# Designing an antibody Fv against a Solirubrobacterales autotransporter

The starting design was an antibody Fv set against the strands and loops of an autotransporter from Solirubrobacterales. The target sequence may represent just one domain of that protein.

Target: MATSSATATGRDRPVKEHVDLVLVKKSGMTKFEHKGRATGTVAGTVRSRITLTHSVVLKGTVTITTAAGAVRMTVDGRARSLGLRTKFTGKATIAGGTGRYAKATGVGRFTGVVNRDTWHATIDATGTYRY

Starting design: VH: EVQLQQSGPELVQPGASVKISCKTSGYTSTDYVIHWVKQSHGKSLEWIGGIIVITDLTSYKQSFKDKATLTVDKSSSTAYMELNSLTSEDSAVYYCATNGLRYWGQGTLVTVSA VL: DILLTQSPAILSVSPGERVSFSCRASQSVLLFLHWFQQRINGSPRLLIEYGSTLMSGIPSRFSGSGSGTDFTLTINSVESEDIADYYCQQTFSNPYTFGSGTKLEIK

Here is the predicted structure of the unmutated complex.
Amino acid sequence: MATSSATATGRDRPVKEHVDLVLVKKSGMTKFEHKGRATGTVAGTVRSRITLTHSVVLKGTVTITTAAGAVRMTVDGRARSLGLRTKFTGKATIAGGTGRYAKATGVGRFTGVVNRDTWHATIDATGTYRY
Amino acid sequence: EVQLQQSGPELVQPGASVKISCKTSGYTSTDYVIHWVKQSHGKSLEWIGGIIVITDLTSYKQSFKDKATLTVDKSSSTAYMELNSLTSEDSAVYYCATNGLRYWGQGTLVTVSA
Amino acid sequence: DILLTQSPAILSVSPGERVSFSCRASQSVLLFLHWFQQRINGSPRLLIEYGSTLMSGIPSRFSGSGSGTDFTLTINSVESEDIADYYCQQTFSNPYTFGSGTKLEIK
Repeated sequence: MATSSATATGRDRPVKEHVDLVLVKKSGMTKFEHKGRATGTVAGTVRSRITLTHSVVLKGTVTITTAAGAVRMTVDGRARSLGLRTKFTGKATIAGGTGRYAKATGVGRFTGVVNRDTWHATIDATGTYRY
Repeated sequence: EVQLQQSGPELVQPGASVKISCKTSGYTSTDYVIHWVKQSHGKSLEWIGGIIVITDLTSYKQSFKDKATLTVDKSSSTAYMELNSLTSEDSAVYYCATNGLRYWGQGTLVTVSA
Repeated sequence: DILLTQSPAILSVSPGERVSFSCRASQSVLLFLHWFQQRINGSPRLLIEYGSTLMSGIPSRFSGSGSGTDFTLTINSVESEDIADYYCQQTFSNPYTFGSGTKLEIK
């Protein structure tokens, strides 16, 4: 049957995202899981797993799930302040996907603000991707 | 202008339960925790636990897990702490606080008498 | 649980003197250490957050320093309104913990 009706493109496309995250699970002050919603270029639900080293170095994974497939990213960032509302900046790299995004690649930069009391976050990201 | 207003003093008998309220006003963000803190007479402050208002996710100090129950009624912006199986060691002032312990209620005196 | 040890238990000073409060943590809390004032019959009041950040509305005579395990609150020139108990508190690890407190007296 006509499985070839879908067309992948090879050209870079701009991406702009806004993400709101709420805490689902916290292990001490080092491991965090969130759920949330992404709006913008790739819109959908979000899940994240974050490791925070020395309360300032952030690494982890973020998955955006859409009706057309999922995008999985690795994230790497650093705190730029140490207040109740802490700014983090860093890089996101597409590490895989499903459906429409099965062959996706891309990189972006993010700026986020984390409430260190609730551990909820708001994130804005820009970058380029292809799929 | 964030304000936390707690329910009034309680005089209760051993073995009873008490439910303390903490009403927030002046807070425009949904991104807050209500913390609860115990202070026995002449002693330091002891963190009991906290509840994230929008998700009801709770965290407790281990020694309070079987003593305290934290809840919130979002429609009235009121958090509650229920203390069960009261003993004289539970006699204390109990505070609610929010926004990283920046705003504190006035405290609720609980006295457990024989 | 992270133990916060405050010393001394009581500070007795004259008005205008410089005073320092010590707080030592049983393990590093990095900069996640905060200072509170509690006047008699009052609720705790946050003075300093994250080691050294002075809260809005707190007089500039208050300052905080230190990191890791060793922290200091300083009042540069004590005033009579500063009579209170002072507590340190950490948010590095759950459960949050407070120090035992230091009482400031004016002689």

All structures and effects on binding described here were computed, not measured. Numbering runs sequentially along each chain, and residues marked heavy or light belong to the binder.

The heavy chain gripped the target around Asp117. Heavy Asp31 hydrogen-bonded to target Asn115, Thr118 and His120, while heavy His35 and the backbone of heavy Gly100 bonded to target Asp117. The light chain supplied mostly nonpolar contacts, with light Leu31, Phe32 and Tyr50 gathered around target Leu82.

Each design was made from, and compared with, the best one so far, called the working design.

## Heavy V33I

Judged against the starting design, heavy V33I conferred no predicted change in binding. Isoleucine lay against target Asp117 and Thr118 in CDR-H1 just as valine had, so the extra carbon apparently fitted but added little. Valine stayed.

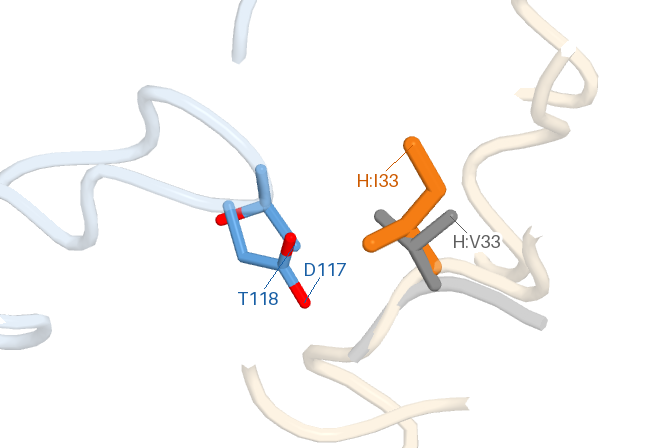
Heavy V33I beside target Asp117 and Thr118, with the old side chain in gray, the new one in orange and target residues in blue. Throughout, dashed lines are the polar contacts of just the one model drawn; a bond that most other predictions lack is treated as absent in the text.

## Heavy V33P and light N94Q

With heavy V33P and light N94Q, predicted affinity worsened sharply. Heavy Val33 had rested on target Asp117 and Thr118, and light Asn94 in CDR-L3 had grazed target Lys26 and Met29. The variant could not be placed reliably. Proline lacks a backbone NH and may have distorted CDR-H1, but neither swap was tested alone. Both were dropped.

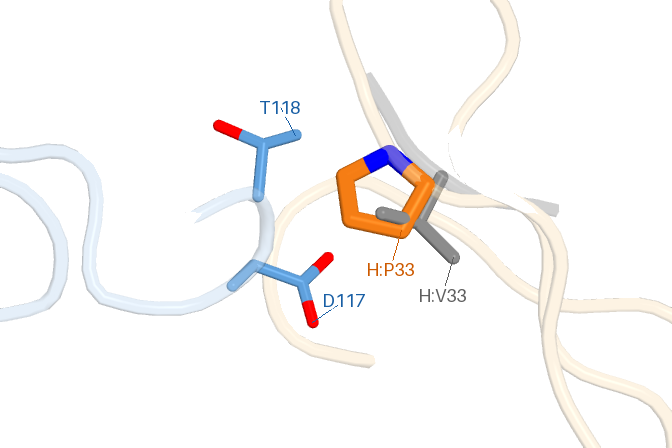
Heavy V33P near target Asp117 and Thr118, with the variant laid onto the earlier design's pose.

## Light L31G and Y50R

All told, the light L31G and Y50R variant was predicted to bind far more weakly. Light Leu31 in CDR-L1 and Tyr50 in CDR-L2 had both leaned on target Leu82, and the tyrosine also met target Gly83. No trustworthy pose emerged. Removing one side chain and charging the other plausibly spoiled this nonpolar patch, and neither swap was kept.

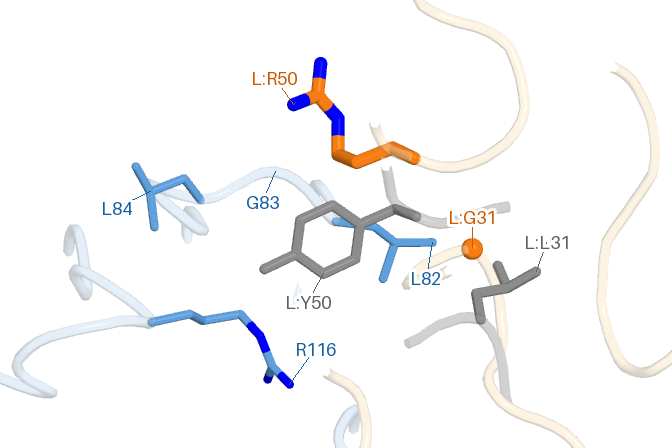
Light Y50R and L31G with target Leu82, Gly83, Leu84 and Arg116.

## Light L31W and F92V

The light L31W and F92V variant bound much worse in the model. Light Leu31 had contacted target Leu82, while light Phe92 in CDR-L3 had only brushed target Met29 and Ser55. The new pose was too uncertain to interpret. Tryptophan may have been too bulky, or valine too small to support its loop. The pair was discarded.

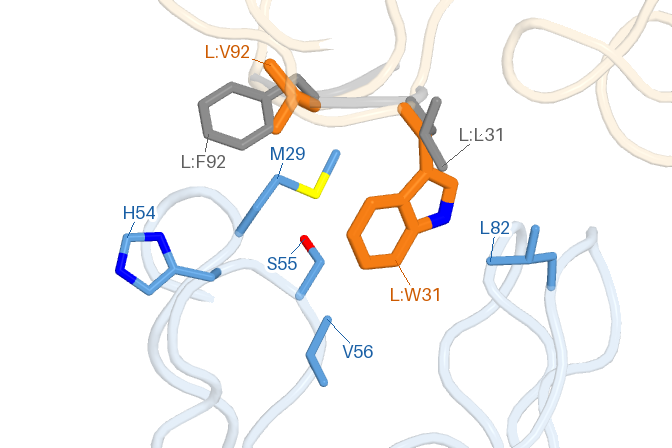
Light L31W and F92V with target Met29, His54, Ser55, Val56 and Leu82.

## Heavy D31H and Y32F

Carrying heavy D31H and Y32F, the binder formed a predicted interaction that roughly matched the working design's. Of heavy Asp31's hydrogen bonds, histidine kept only the one to target His120. Heavy residue 32 skimmed target Thr118 with or without its hydroxyl, and light Tyr50 lost contact with target Leu82. These losses did not explain the level outcome, and the swaps were not adopted.

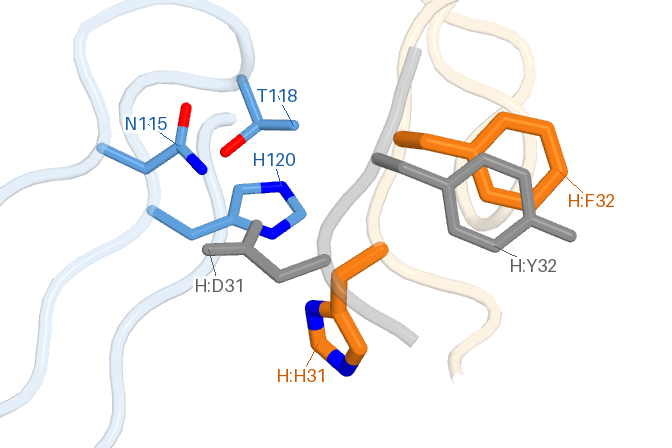
Heavy D31H and Y32F near target Asn115, Thr118 and His120.

## Heavy I54R

Heavy I54R was expected to leave the binder better able to bind the target. Isoleucine in CDR-H2 had scarcely reached target His120. Arginine lay against target Val22 and His120 and formed a salt bridge with target Asp20. Its long stem and charged tip probably suited a site with nonpolar surface beside an acid. This became the working design.

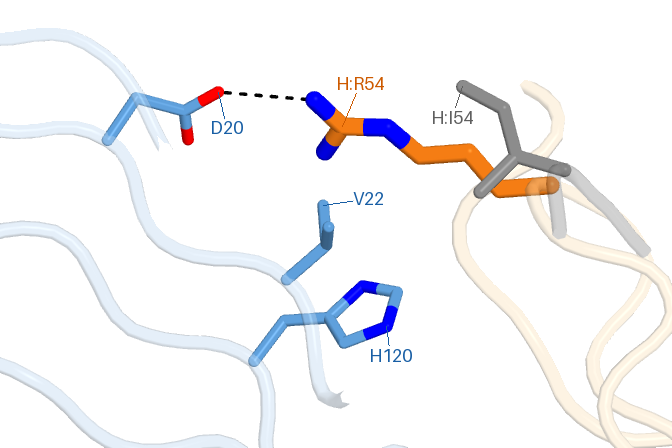
Heavy I54R with target Asp20, Val22 and His120.

## Heavy R54P and light F92Y

Against the new working design, heavy R54P with light F92Y conferred greatly diminished binding in the prediction. No dependable pose was found. Proline could not reproduce arginine's reach to target Asp20, Val22 and His120, and might have bent CDR-H2. Light Phe92 had only grazed target Met29, but harm from its new hydroxyl could not be excluded. Both swaps were rejected.

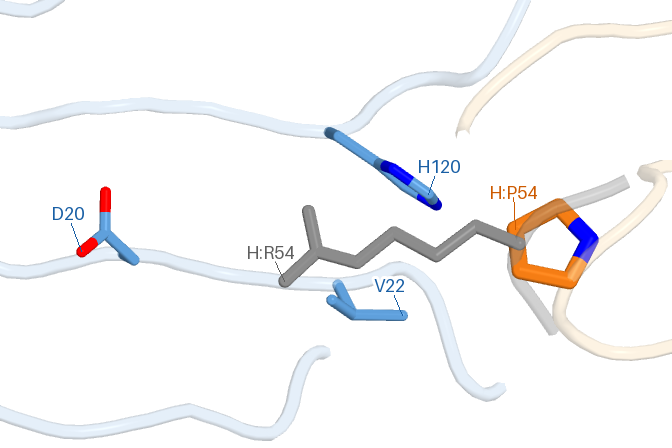
Heavy R54P near target Asp20, Val22 and His120.

## Heavy Y32T and V33S

With heavy Y32T and V33S, predicted affinity improved. Where heavy Val33 had simply rested on target Asp117 and Thr118, serine made two hydrogen bonds with Asp117, one from its own backbone and one to the target's. Heavy Thr32 lightly touched both target residues, whereas tyrosine had brushed only Thr118. Heavy Asp31 also gained contacts with target Asn115.

Smaller polar side chains may have let CDR-H1 settle closer to the target. The swaps shared the credit and were carried forward together.

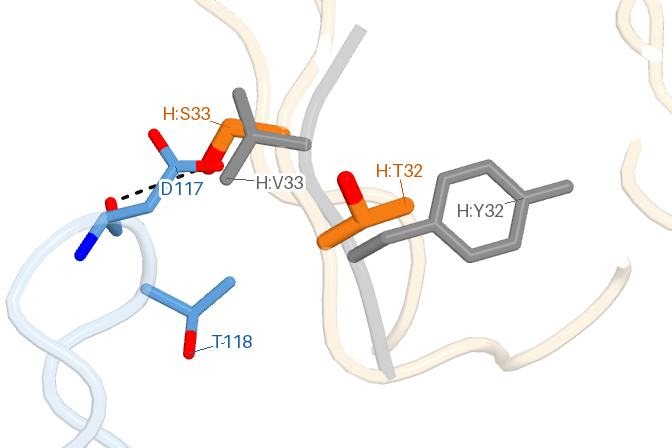
Heavy V33S and Y32T beside target Asp117 and Thr118.

## Heavy S33A and L57V

Overall, the heavy S33A and L57V variant was computed to bind more weakly. Alanine kept its backbone hydrogen bond to target Asp117 but lacked the hydroxyl for the second bond. In CDR-H2, heavy Leu57 had sat against target Leu23, whereas the shorter valine only skimmed target Leu23 and Val24. Either loss could have mattered, so serine and leucine stayed.

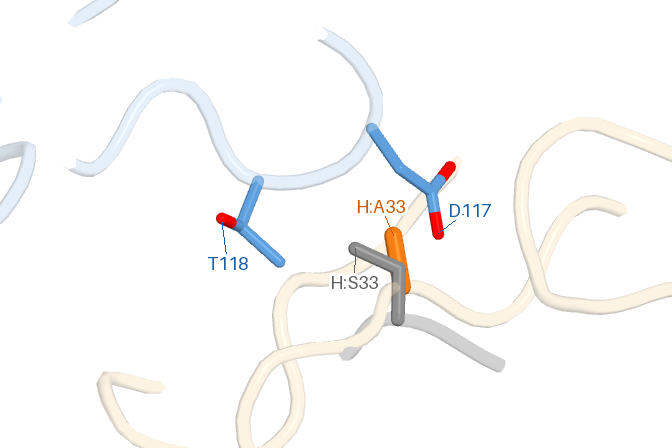
Heavy S33A beside target Asp117 and Thr118.

## Light F32R and Y96W

The light F32R and Y96W variant was predicted to bind far worse. Light Phe32 had covered target Ser55, Leu82 and Arg116. Arginine bonded to the Ser55 backbone but left Leu82 and put a positive charge close to Arg116, probably causing repulsion. In CDR-L3, tryptophan failed to hold light Tyr96's contact with target Met29. Heavy Thr32 gained a hydrogen bond to target Asp117, while heavy Thr55 lost contact with target Val22. Neither swap was kept.

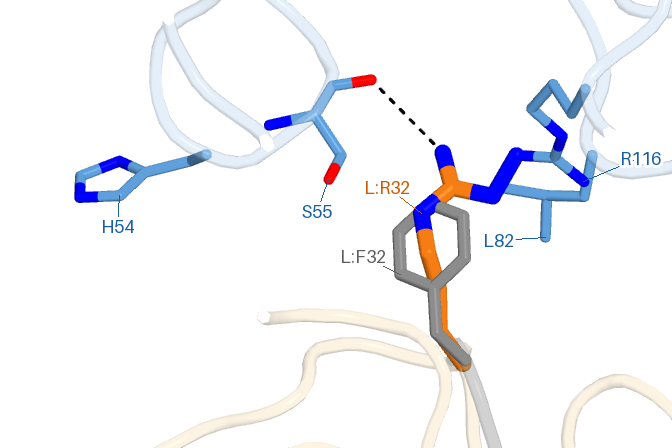
Light F32R with target His54, Ser55, Leu82 and Arg116.

## Light F32I and N94E

With light F32I and N94E, the binder formed a stronger modelled interaction than the working design. Isoleucine gave up target Ser55 but still met Leu82 and Arg116 without bringing a charge. Glutamate turned asparagine's glancing contacts into a salt bridge with target Lys26 and packing against target Met29.

Nearby, heavy Ser59 gained a hydrogen bond to target Lys26. Light Leu30 moved from target His54 to Leu82, replacing light Leu31 there, and light Tyr50 reached target Leu84. Heavy Thr55 lost target Val22. The charge pair was a plausible source of the gain, though it was not isolated. Both swaps entered the working design.

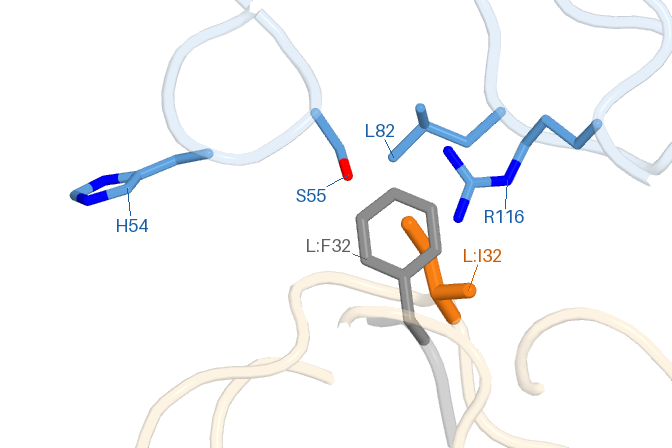
Light F32I with target His54, Ser55, Leu82 and Arg116.

## Heavy R102E

Heavy R102E was expected to leave the binder less able to bind the target. Arginine in CDR-H3 had lain against target Leu84, but glutamate made no stable contact, and light Ile32 lost its contact with target Arg116. Either the shorter reach or the reversed charge could have been responsible. Arginine stayed.

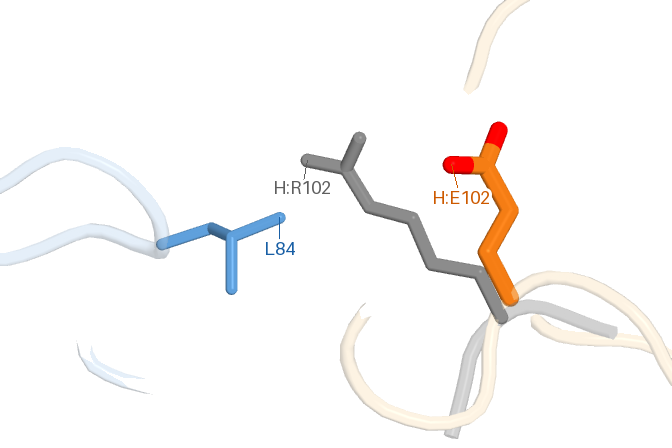
Heavy R102E near target Leu84.

## Heavy S33V and light I32P

Relative to the working design, heavy S33V with light I32P conferred much poorer predicted binding. Valine replaced both hydrogen bonds to target Asp117 with simple packing on Asp117 and Thr118. Proline left target Leu82 and Arg116 and only grazed Ser55. Light Tyr50 and Thr91 also lost their hydrogen bonds to target Arg116. A few packing contacts from the starting design returned, but apparently could not offset damage on both chains. The pair was dropped.

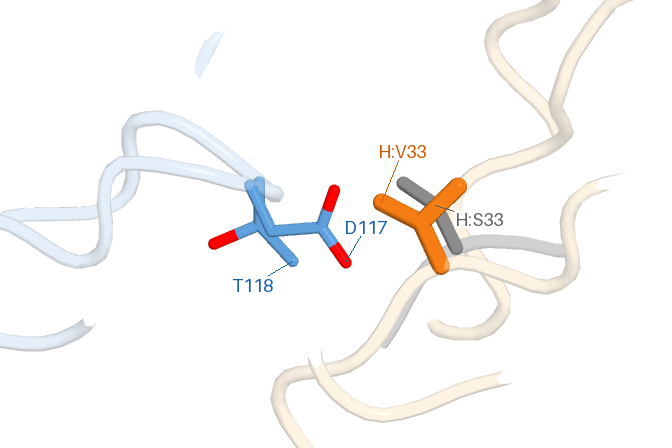
Heavy S33V beside target Asp117 and Thr118.

## Light E94D

With light E94D, computed affinity worsened. Aspartate kept both the salt bridge with target Lys26 and the contact with target Met29, but heavy Ser59 lost its hydrogen bond to Lys26. Being one carbon shorter, aspartate may have held the lysine in a less favorable position. Glutamate was retained.

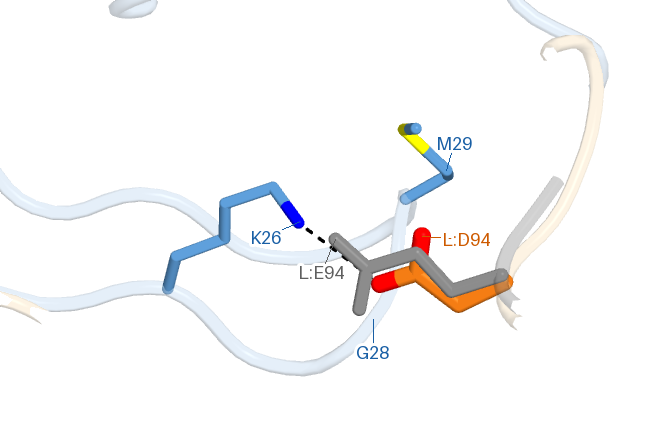
Light E94D with target Lys26, Gly28 and Met29.

## Heavy R102V

On balance, the heavy R102V variant was predicted to bind more weakly. Like glutamate, valine lost arginine's contact with target Leu84. Because an acidic and a nonpolar replacement both fell short, arginine's length seemed to matter, although its charge might also have helped. Arginine again stayed.

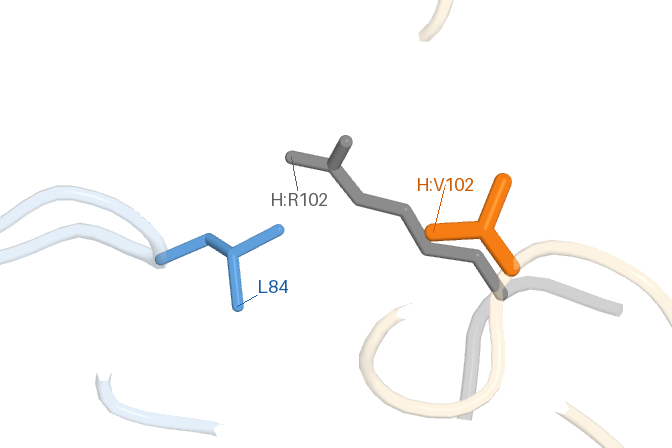
Heavy R102V near target Leu84.

## Heavy D31N and S59H

The heavy D31N and S59H variant was predicted to bind about as well as the working design. Asparagine kept the hydrogen bond to target Thr118 but lost the one to Asn115. In CDR-H2, histidine only brushed target Lys26, to which serine had bonded. This suggested that neither lost bond was essential, and that the heavy Ser59 bond alone might not explain the E94D result. The swaps were not adopted.

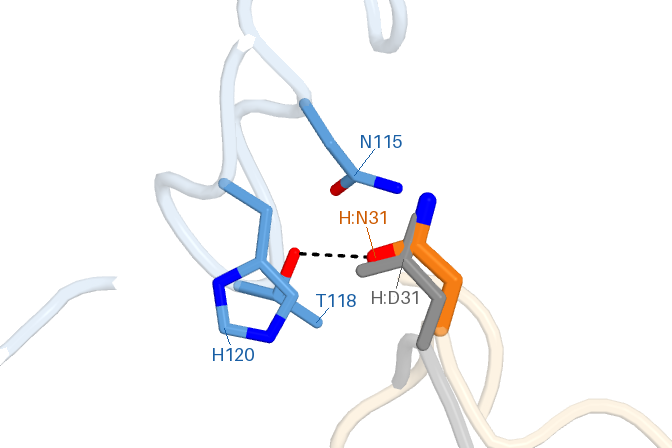
Heavy D31N near target Asn115, Thr118 and His120.

## The final design

The best design carried heavy Y32T, V33S and I54R with light F32I and N94E. It was predicted to bind far better than the start, with a confidently modelled interface.

Final design: VH: EVQLQQSGPELVQPGASVKISCKTSGYTSTDTSIHWVKQSHGKSLEWIGGIIVRTDLTSYKQSFKDKATLTVDKSSSTAYMELNSLTSEDSAVYYCATNGLRYWGQGTLVTVSA VL: DILLTQSPAILSVSPGERVSFSCRASQSVLLILHWFQQRINGSPRLLIEYGSTLMSGIPSRFSGSGSGTDFTLTINSVESEDIADYYCQQTFSEPYTFGSGTKLEIK

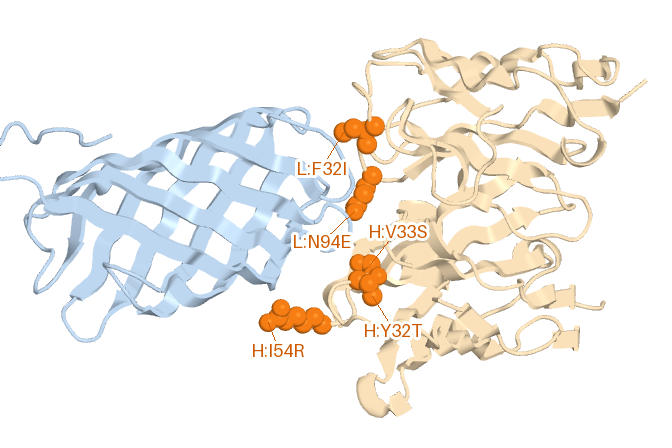
The whole final complex, with the target in pale blue, the binder in pale orange and side chains that differ from the start as orange spheres.

## What this target wanted from a binder

The predictions favored hydrogen bonding around target Asp117, supplied by small polar residues at heavy 32 and 33, heavy His35 and the heavy Gly100 backbone. They favored arginine at heavy 54, against target Val22 and His120, and at heavy 102, against target Leu84. The earlier salt bridge to target Asp20 was absent from the final model, so reach may have mattered as much as charge. Heavy Leu57 covered target Leu23, while heavy 31 and 59 appeared more tolerant of change.

On the light chain, the predictions favored glutamate over aspartate at 94, facing target Lys26, with Tyr96 beside target Met29. Around target Leu82 and Arg116, they favored uncharged packing from light Leu30, Ile32 and Tyr50, with hydrogen bonds from Tyr50 and the Thr91 backbone.

Shortening heavy 102 or light 94 weakened predicted binding. Every design that put a new proline or tryptophan in a contact loop, or an arginine at light 32 or 50, fared far worse. Each of those carried a second swap, so they marked choices to avoid without establishing a single cause.